# Redesigning a minibinder against a BclA C-terminal domain

An exposed β-strand poses a double chemical problem. Its backbone needs hydrogen-bond partners at fixed intervals, while the side chains of any incoming strand point alternately in opposite directions and must suit different surroundings. Here the strand belonged to a BclA C-terminal domain-containing protein from Flavobacteriales.

Target sequence: MTVTGTNWTVAVPTITEAGSNYAGLYESATNQVILAVSVPLLLGTGKISVHYEANPTWHNSLILSAKRTSNGSTTCVACTITGGSAYQVVTQTAIELFRIQAILALGSYTGINIQLQLSGVSVTIPAAAYQSRIVFTVGPI

Starting minibinder, 65 residues: GPGPGSSPASLLRRGRKIKIMISARSVVLSPEEAAAHAEELAAQDAQWERENEEFQREYEEELAQ

Modelled complex:
């Protein structure tokens, strides 16, 4: 599995006036992260799981969510891709985002788009630079 | 941030600054796949460490303006 796309710098405004606040939600481009996934030939099922890794600066009130916004492209006739069409909250514990089932042929997908959402940005969060890494894993069901 | 007792005007002049960056990586779970991609995975980790340092440095520079 390969991951491409640019880092998402969330467009959080600088608050310069008293009484101002942040938007409740921030969304990335619909193709912020692009996955290419291969599953085993014959009776292959691939689970694509997601979690995040935080550096020490991350704040627990920040809520990262992800969804799959495309089915991508495949040459496999009997392959299916399911799950992840609605935002799923991403935590530090891996959860299934979507799966690929390749019953008759090698399941290879390209151009699987992932959109990210961030919520929980508020004036109660200390002024700082926050970083996390969203991690996609492929494994058997 | 500014020291204790900073005035509201001082905070407004510099602005309240929160910067957030999300990067992405892939991970393989099988020992065979991990061994086949070990250098690539190590390079991704090293790159993220450099990106973290650079992002923190950029943030500190913006605060110094």
């Amino acid at each position: 599995m390969t991951v491409t796309g640019t880092n998402w710098t969330v467009a959080v405004p600088t608050i310069t006036e008293a009484g101002s606040n942040y938007a409740g939600l921030y969304e990335s481009a619909t193709n912020q992260v692009i996955l290419a996934v291969s599953v085993p030939l014959l009776l292959g099922t691939g689970k694509i799981s997601v979690h995040y890794e935080a550096n020490p600066t991350w704040h627990n009130s920040l809520i990262l969510s992800a969804k799959r916004t495309s089915n991508g492209s495949t040459t496999c006739v009997a392959c299916t891709i399911t799950g992840g069409s609605a935002y799923q909250v991403v935590t530090q514990t891996a959860i299934e985002l979507f799966r690929i089932q390749a019953i008759l042929a090698l399941g290879s997908y390209t151009g699987i788009n992932i959109q990210l959402q961030l919520s929980g940005v508020s004036v109660t969060i200390p002024a700082a630079a926050y970083q996390s890494r969203i991690v996609f894993t492929v494994g058997p069901i | 941030g500014p020291g204790p007792g900073s005035s509201p005007a001082s905070l407004l002049r510099r602005g309240r600054k929160i910067k957030i960056m999300i990067s992405a990586r892939s991970v393989v779970l099988s020992p065979e796949e991990a061994a086949a991609h070990a250098e690539e995975l190590a390079a991704q980790d090293a790159q993220w460490e450099r990106e973290n340092e650079e992002f923190q440095r950029e943030y500190e520079e913006e605060l110094a303006q």

The binder laid its own strand along target residues Ala128 to Phe136. Binder Ile18, Ile20 and Ile22 faced hydrophobic side chains, while a binder helix covered target Ala129, Gln131 and Arg133.

All structures and outcomes here came from computational prediction, with nothing measured in a lab. Each variant made replacements in the reference, meaning the best binder so far.

## Arg25→Leu

Binder Arg25, on the strand, lay against target Val135 and the similarly charged Arg133. Replacing it with leucine gave a predicted loss. Leucine kept the backbone hydrogen bonds, but neither it nor binder Val27 touched target Val135, suggesting that lost packing outweighed any relief from repulsion.

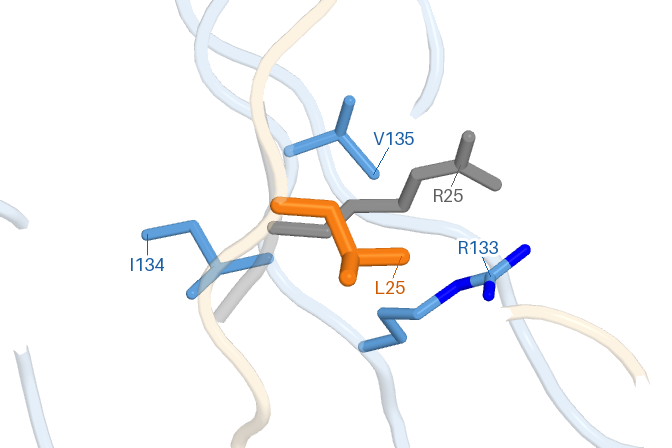
Arg25→Leu, with the old side chain gray, the new one orange, and target Arg133, Ile134 and Val135 blue. In every panel, a dashed line is a polar contact in that particular model; a bond that most other predictions lack is treated as absent in the text.

## Arg25→Glu/Glu51→Trp/Tyr59→Met

Binder Arg25 adjoined target Arg133, while Glu51 and Tyr59 on the helix hydrogen-bonded to target Asn7 and the Ala128 backbone, respectively. The predicted effect was strongly negative. The variant could not be placed reliably, leaving the cause unclear.

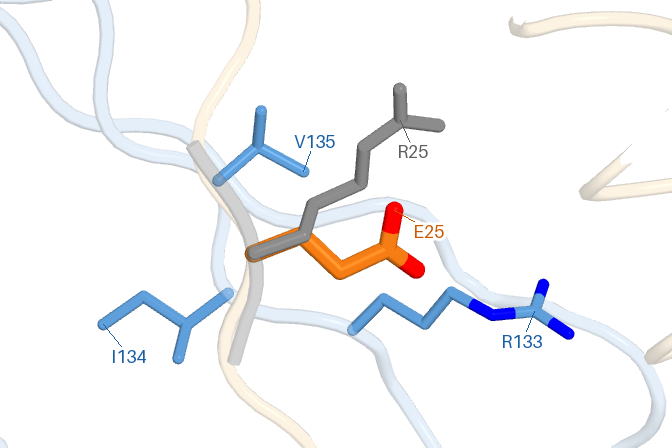
Arg25→Glu beside target Arg133, Ile134 and Val135.

## Arg25→Tyr/Asp45→Asn/Glu51→Asp

Target Arg133 touched binder Arg25 and formed a salt bridge with binder Asp45, while binder Glu51 reached target Asn7. This variant underperformed in silico. Tyrosine still met Arg133, but the salt bridge became a hydrogen bond and the shorter Asp51 lost Asn7. Weaker helix anchoring may have contributed.

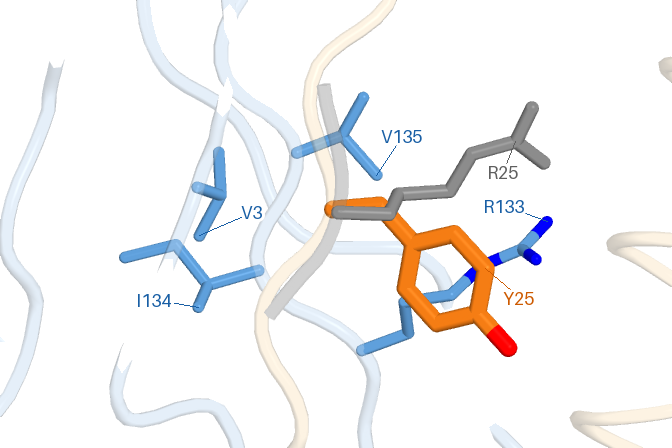
Arg25→Tyr with target Val3, Arg133 and Val135.

## Ile22→Lys/Val27→Met/Asn52→Tyr

Binder Ile22 nestled among target Trp8, Trp58, Leu64 and Ile134. Val27 touched target Val135 and Thr137, and Asn52 bonded to target Gln131. The predicted effect was roughly neutral, so the reference stayed. In a shifted pose, lysine lay along target Val3 to Gly5, methionine touched Thr137, and tyrosine reached target Asn55. New contacts perhaps offset the loss of isoleucine's packing.

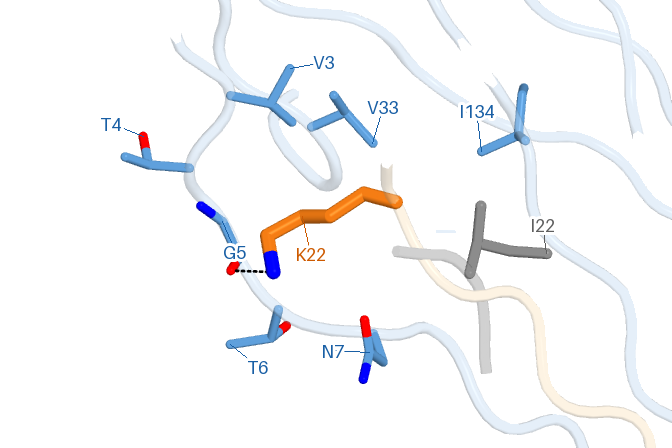
Ile22→Lys near target Val3 to Asn7, with the old binder overlaid on the new pose.

## Ser23→Glu/Ser26→Ile/Phe55→Asn

On the binder strand, Ser23 paired with target Ser132 and Ile134, and Ser26 touched target Met1 and Val3. Helix residue Phe55 covered target Ala129 and Gln131. The replacements produced a predicted loss, with no dependable pose to explain it.

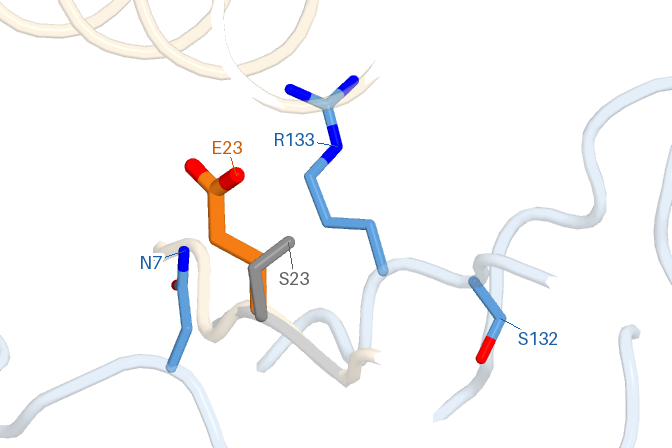
Ser23→Glu near target Asn7, Ser132 and Arg133.

## Lys17→Phe/Arg25→Glu/Asn52→Leu

Binder Lys17 paired with the backbone of target Ala128, while Arg25 and Asn52 contacted target Arg133 and Gln131, respectively. The variant underperformed badly in silico, and its placement was uncertain. Offering Arg133 an opposite charge had twice accompanied a large loss, though never as a lone replacement.

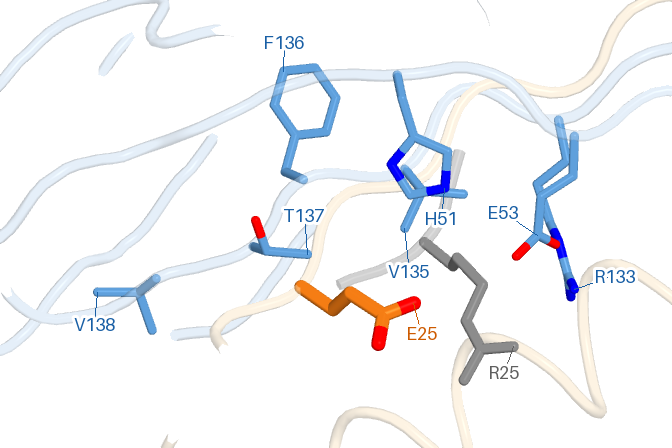
Arg25→Glu near target Glu53, Arg133 and Val135, with the variant overlaid on the earlier pose.

## Trp48→Tyr

Trp48, on the binder helix, rested against target Ser132 and Arg133. The predicted effect of tyrosine was positive, and this variant became the reference. The smaller ring preserved that packing and added hydrogen bonds to the backbones of target Asn55 and Arg133. An aromatic ring tipped with a hydroxyl probably suited this polar patch better.

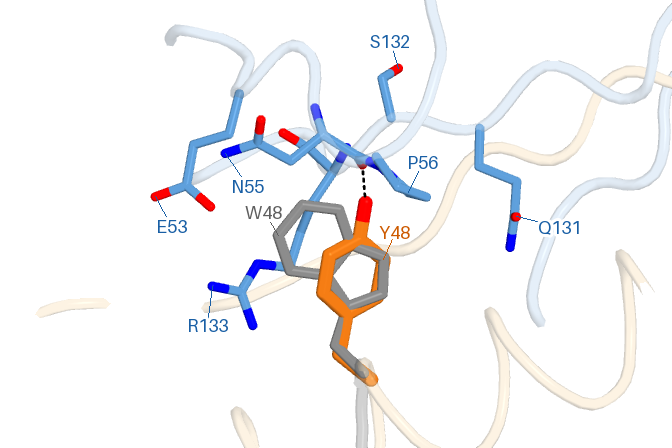
Trp48→Tyr among target Asn55, Ser132 and Arg133.

## Arg25→Lys

Binder Arg25 still leaned on target Arg133 and paired with target Ile134 and Phe136. Lysine underperformed in silico. It kept the same charge and partners, so the contacts did not explain the loss.

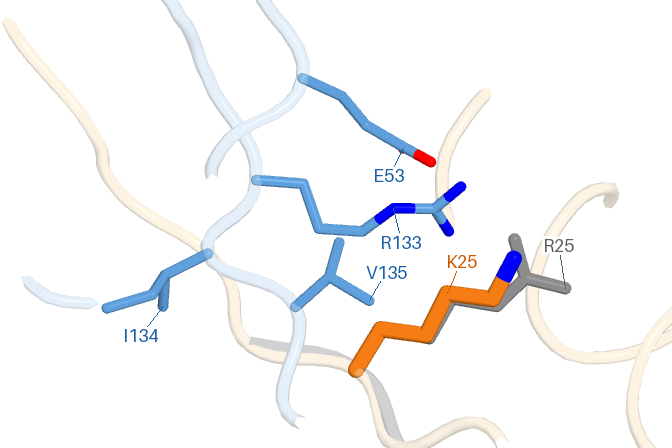
Arg25→Lys near target Glu53, Arg133 and Val135.

## Glu40→Tyr

Glu40, on the binder helix, had no lasting contact with the target. Tyrosine there brought a predicted loss. It touched target Thr2 and bonded to the Val3 backbone, while binder Tyr48 lost its hydrogen bond to target Arg133. Whether that trade mattered was unclear.

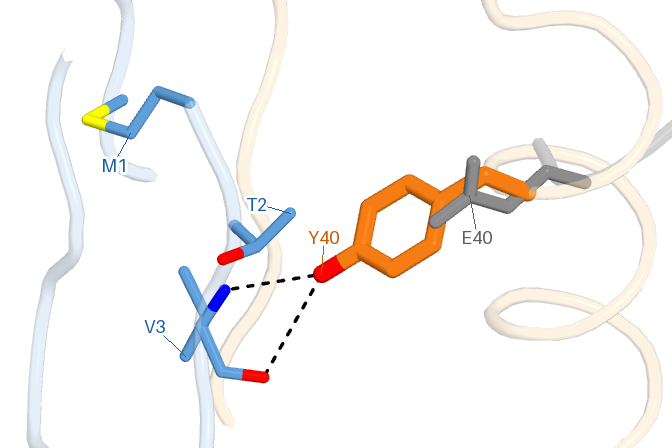
Glu40→Tyr beside target Met1, Thr2 and Val3.

## Ser23→Gln/Arg25→Pro/Val27→Ala

These binder residues all made backbone hydrogen bonds along target Ser132 to Val138. A large predicted loss followed. The pose shifted, with glutamine meeting target Arg133, proline disengaged and alanine only grazing Val138. Proline lacks the backbone NH needed for strand pairing, making it a plausible but unisolated cause.

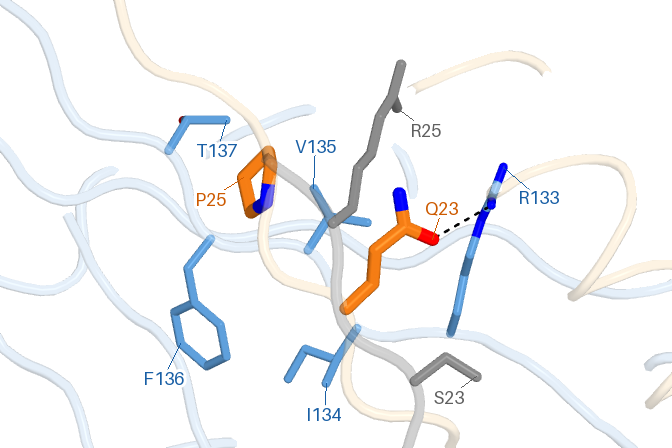
Ser23→Gln/Arg25→Pro along target Arg133 to Thr137, with the old binder overlaid on the new pose.

## Met21→Phe/Ser23→Gly/Tyr59→Phe

Binder Met21 touched target Asn7 and Gln131, Ser23 bonded to Asn7, and Tyr59 bonded to the target's Ala128 backbone. The predicted effect was strongly negative. Both phenylalanines kept their predecessors' packing, but those side-chain hydrogen bonds vanished. Flexible glycine may also have destabilized the strand.

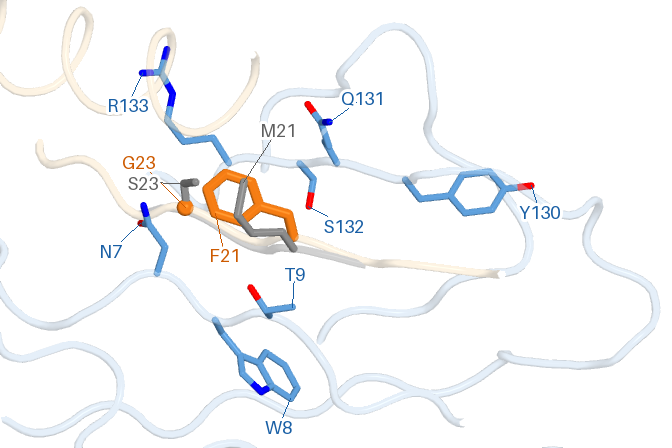
Met21→Phe/Ser23→Gly near target Asn7, Gln131 and Ser132.

## Ile20→Met/Arg25→His/Glu33→Met

Binder Ile20 sat among target Val10, Trp58, Leu62, Leu118 and Tyr130. Arg25 touched target Arg133, and Glu33 had no stable target partner. The variant underperformed in silico. Met20 took the pocket previously held by binder Ile22, His25 moved to target Val135, and Met33 stayed free. The strand had apparently slipped by two residues into a less favorable register.

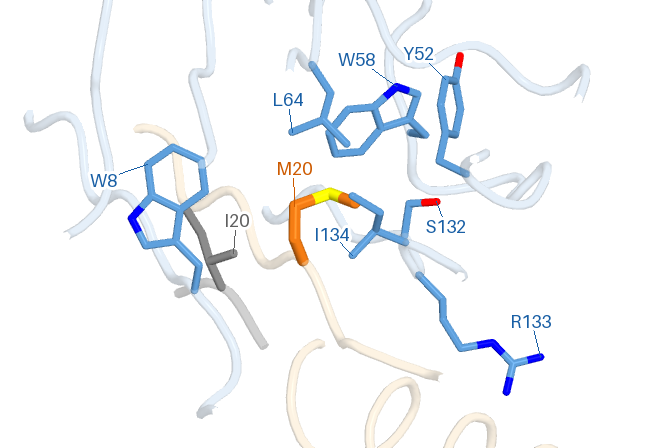
Ile20→Met among target Trp8, Trp58 and Leu64, with the old binder overlaid on the new pose.

## Arg25→Lys/Glu40→Tyr/Leu41→Glu

Binder Arg25 lay against target Arg133, while helix residues Glu40 and Leu41 made no persistent target contact. Together the replacements yielded a predicted gain, and all were carried forward. Lysine kept arginine's partners, tyrosine engaged target Thr2 and Val3, and Glu41 stayed off the interface.

The first two replacements had each underperformed alone, and the contacts did not explain the reversal. Glu41 might have restored useful negative charge removed from position 40, but it was never tested separately.

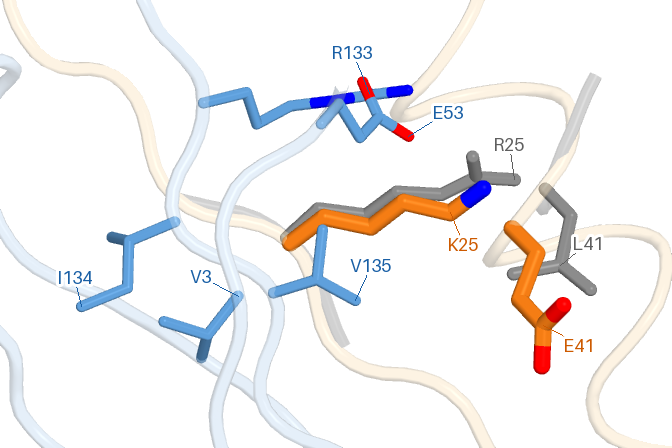
Arg25→Lys/Leu41→Glu with target Val3, Glu53 and Arg133.

## Val27→Tyr/Tyr48→Trp/Tyr59→Phe

Binder Val27 touched target Val135 and Thr137, while Tyr48 and Tyr59 hydrogen-bonded to target Asn55 and Ala128, respectively. The predicted loss was large. Tyr27 no longer reached Val135, and the new helix rings packed without those hydrogen bonds. Undoing the earlier gain at position 48 probably contributed.

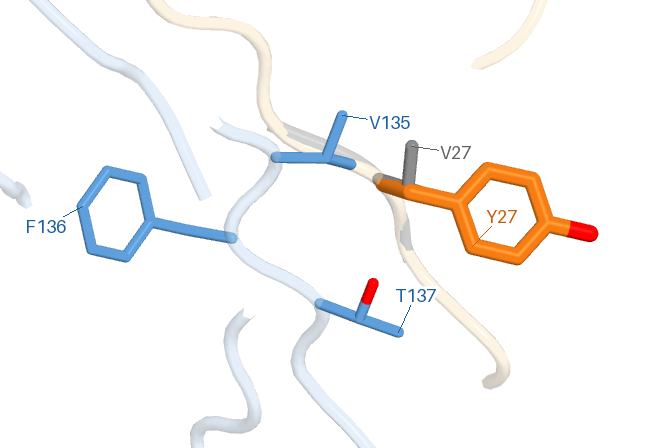
Val27→Tyr beside target Val135, Phe136 and Thr137.

## Ser26→Ala

Ser26, on the binder strand, touched target Met1 and Val3 and bonded to the Met1 backbone. The alanine variant outperformed the reference in silico and replaced it. Alanine gave up the hydrogen bond but fitted against target Met1, Thr2 and Val3. A methyl group may have been easier to bury there than a hydroxyl, which must first shed water.

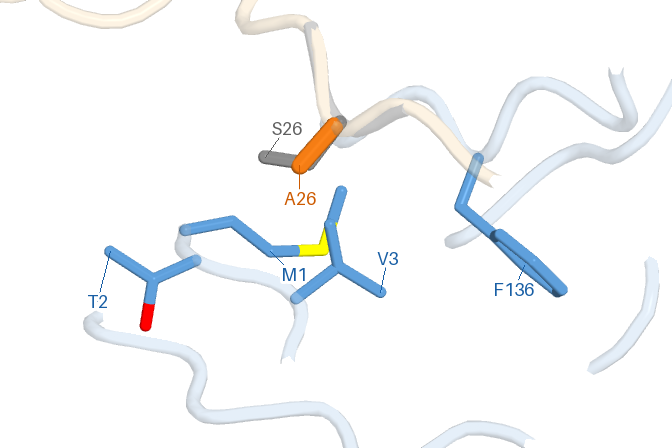
Ser26→Ala with target Met1, Thr2, Val3 and Phe136.

## Tyr40→Ala/Asp45→Glu/Glu51→Asn

Along the binder helix, Tyr40 engaged target Thr2 and Val3, Asp45 paired with target Arg133, and Glu51 bonded to target Asn7. This variant underperformed by a wide margin in silico. The salt bridge survived, but alanine lost contact and asparagine only brushed Asn7. Binder His37 also released target Met1, suggesting a helix loosened at several points.

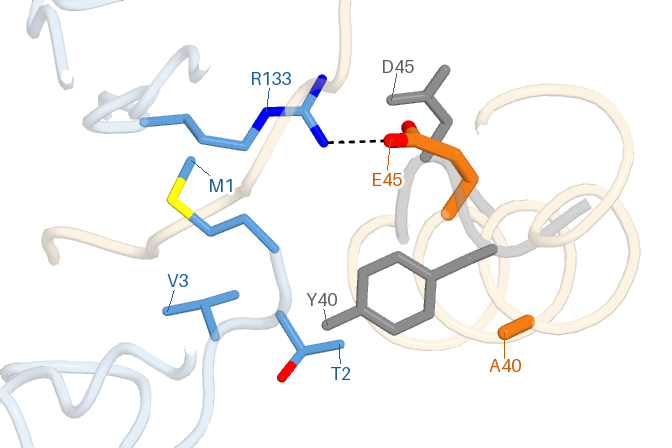
Tyr40→Ala/Asp45→Glu with target Met1 to Val3 and Arg133.

## Val27→Lys

Binder Val27 lay over target Val135 and Thr137. Lysine left the prediction essentially unchanged and was not kept. Packing and backbone pairing persisted, probably because lysine's hydrocarbon stem could stand in for valine.

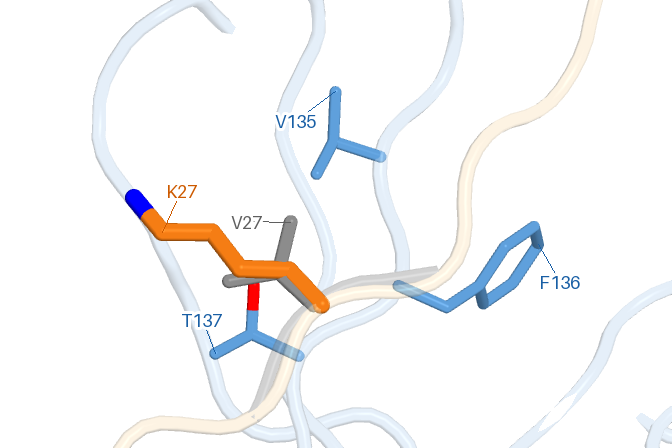
Val27→Lys beside target Val135, Phe136 and Thr137.

## Met21→Phe/Ser23→Gly/Tyr40→Asp

Binder Met21 and Ser23 paired along target Tyr130 to Ile134, while Tyr40 held target Thr2 and Val3. The predicted effect was negative. Phe21 and Gly23 paired two residues farther along the target, and Asp40 found no regular partner. Either the slipped register or the missing tyrosine could have contributed.

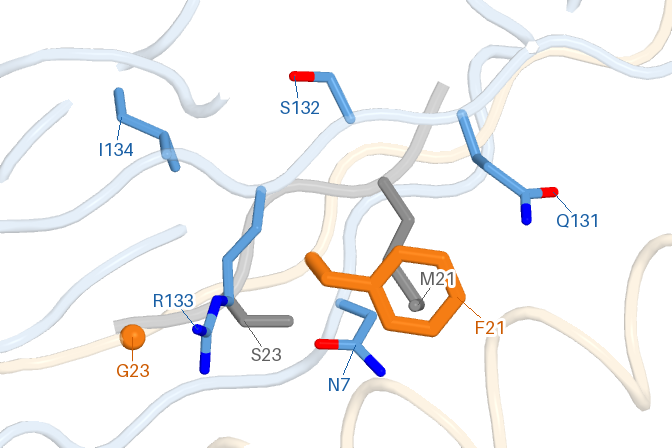
Met21→Phe/Ser23→Gly near target Asn7 and Gln131 to Ile134, with the old binder overlaid on the new pose.

## The final design

The best design carried Arg25→Lys/Ser26→Ala/Glu40→Tyr/Leu41→Glu/Trp48→Tyr. It far outperformed the starting binder in silico, with a confidently predicted interface.

Final sequence: GPGPGSSPASLLRRGRKIKIMISAKAVVLSPEEAAAHAEYEAAQDAQYERENEEFQREYEEELAQ

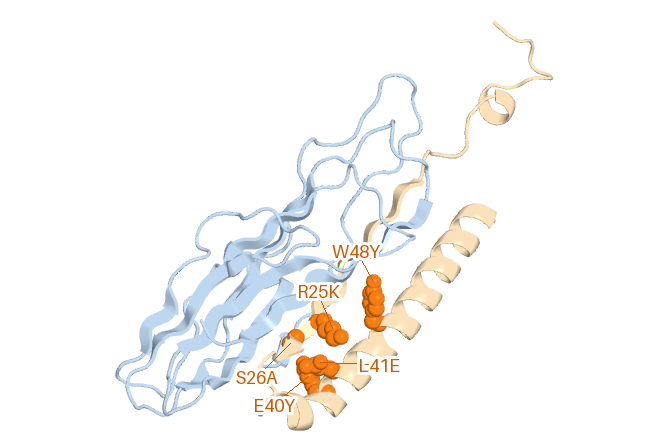
The final complex, with the target pale blue, the binder pale orange and the replaced side chains as orange spheres.

## What this target wants

The predictions favored a binder strand paired in register along target Ala128 to Val138, with binder isoleucines 18, 20 and 22 facing the hydrophobic surface, although one rearranged variant tolerated Lys22. Binder position 26 preferred small, nonpolar alanine to serine, and position 27 accepted valine or lysine. Position 25 did best with a long, positive side chain despite neighboring target Arg133, with lysine succeeding only alongside binder Tyr40 and Glu41.

On the binder helix, the favored pattern combined aromatic packing with polar anchors: Tyr48 near target Asn55, Asp45 at target Arg133, Glu51 at target Asn7, Asn52 and Phe55 at target Gln131, and Tyr59 at target Ala128. Of these, only Tyr48 was tested alone.

The predictions disfavored variants that put proline or glycine in the strand, placed glutamate at position 25, or stripped the helix tyrosines of their hydroxyls, though each of these warnings rested on replacements made in combination.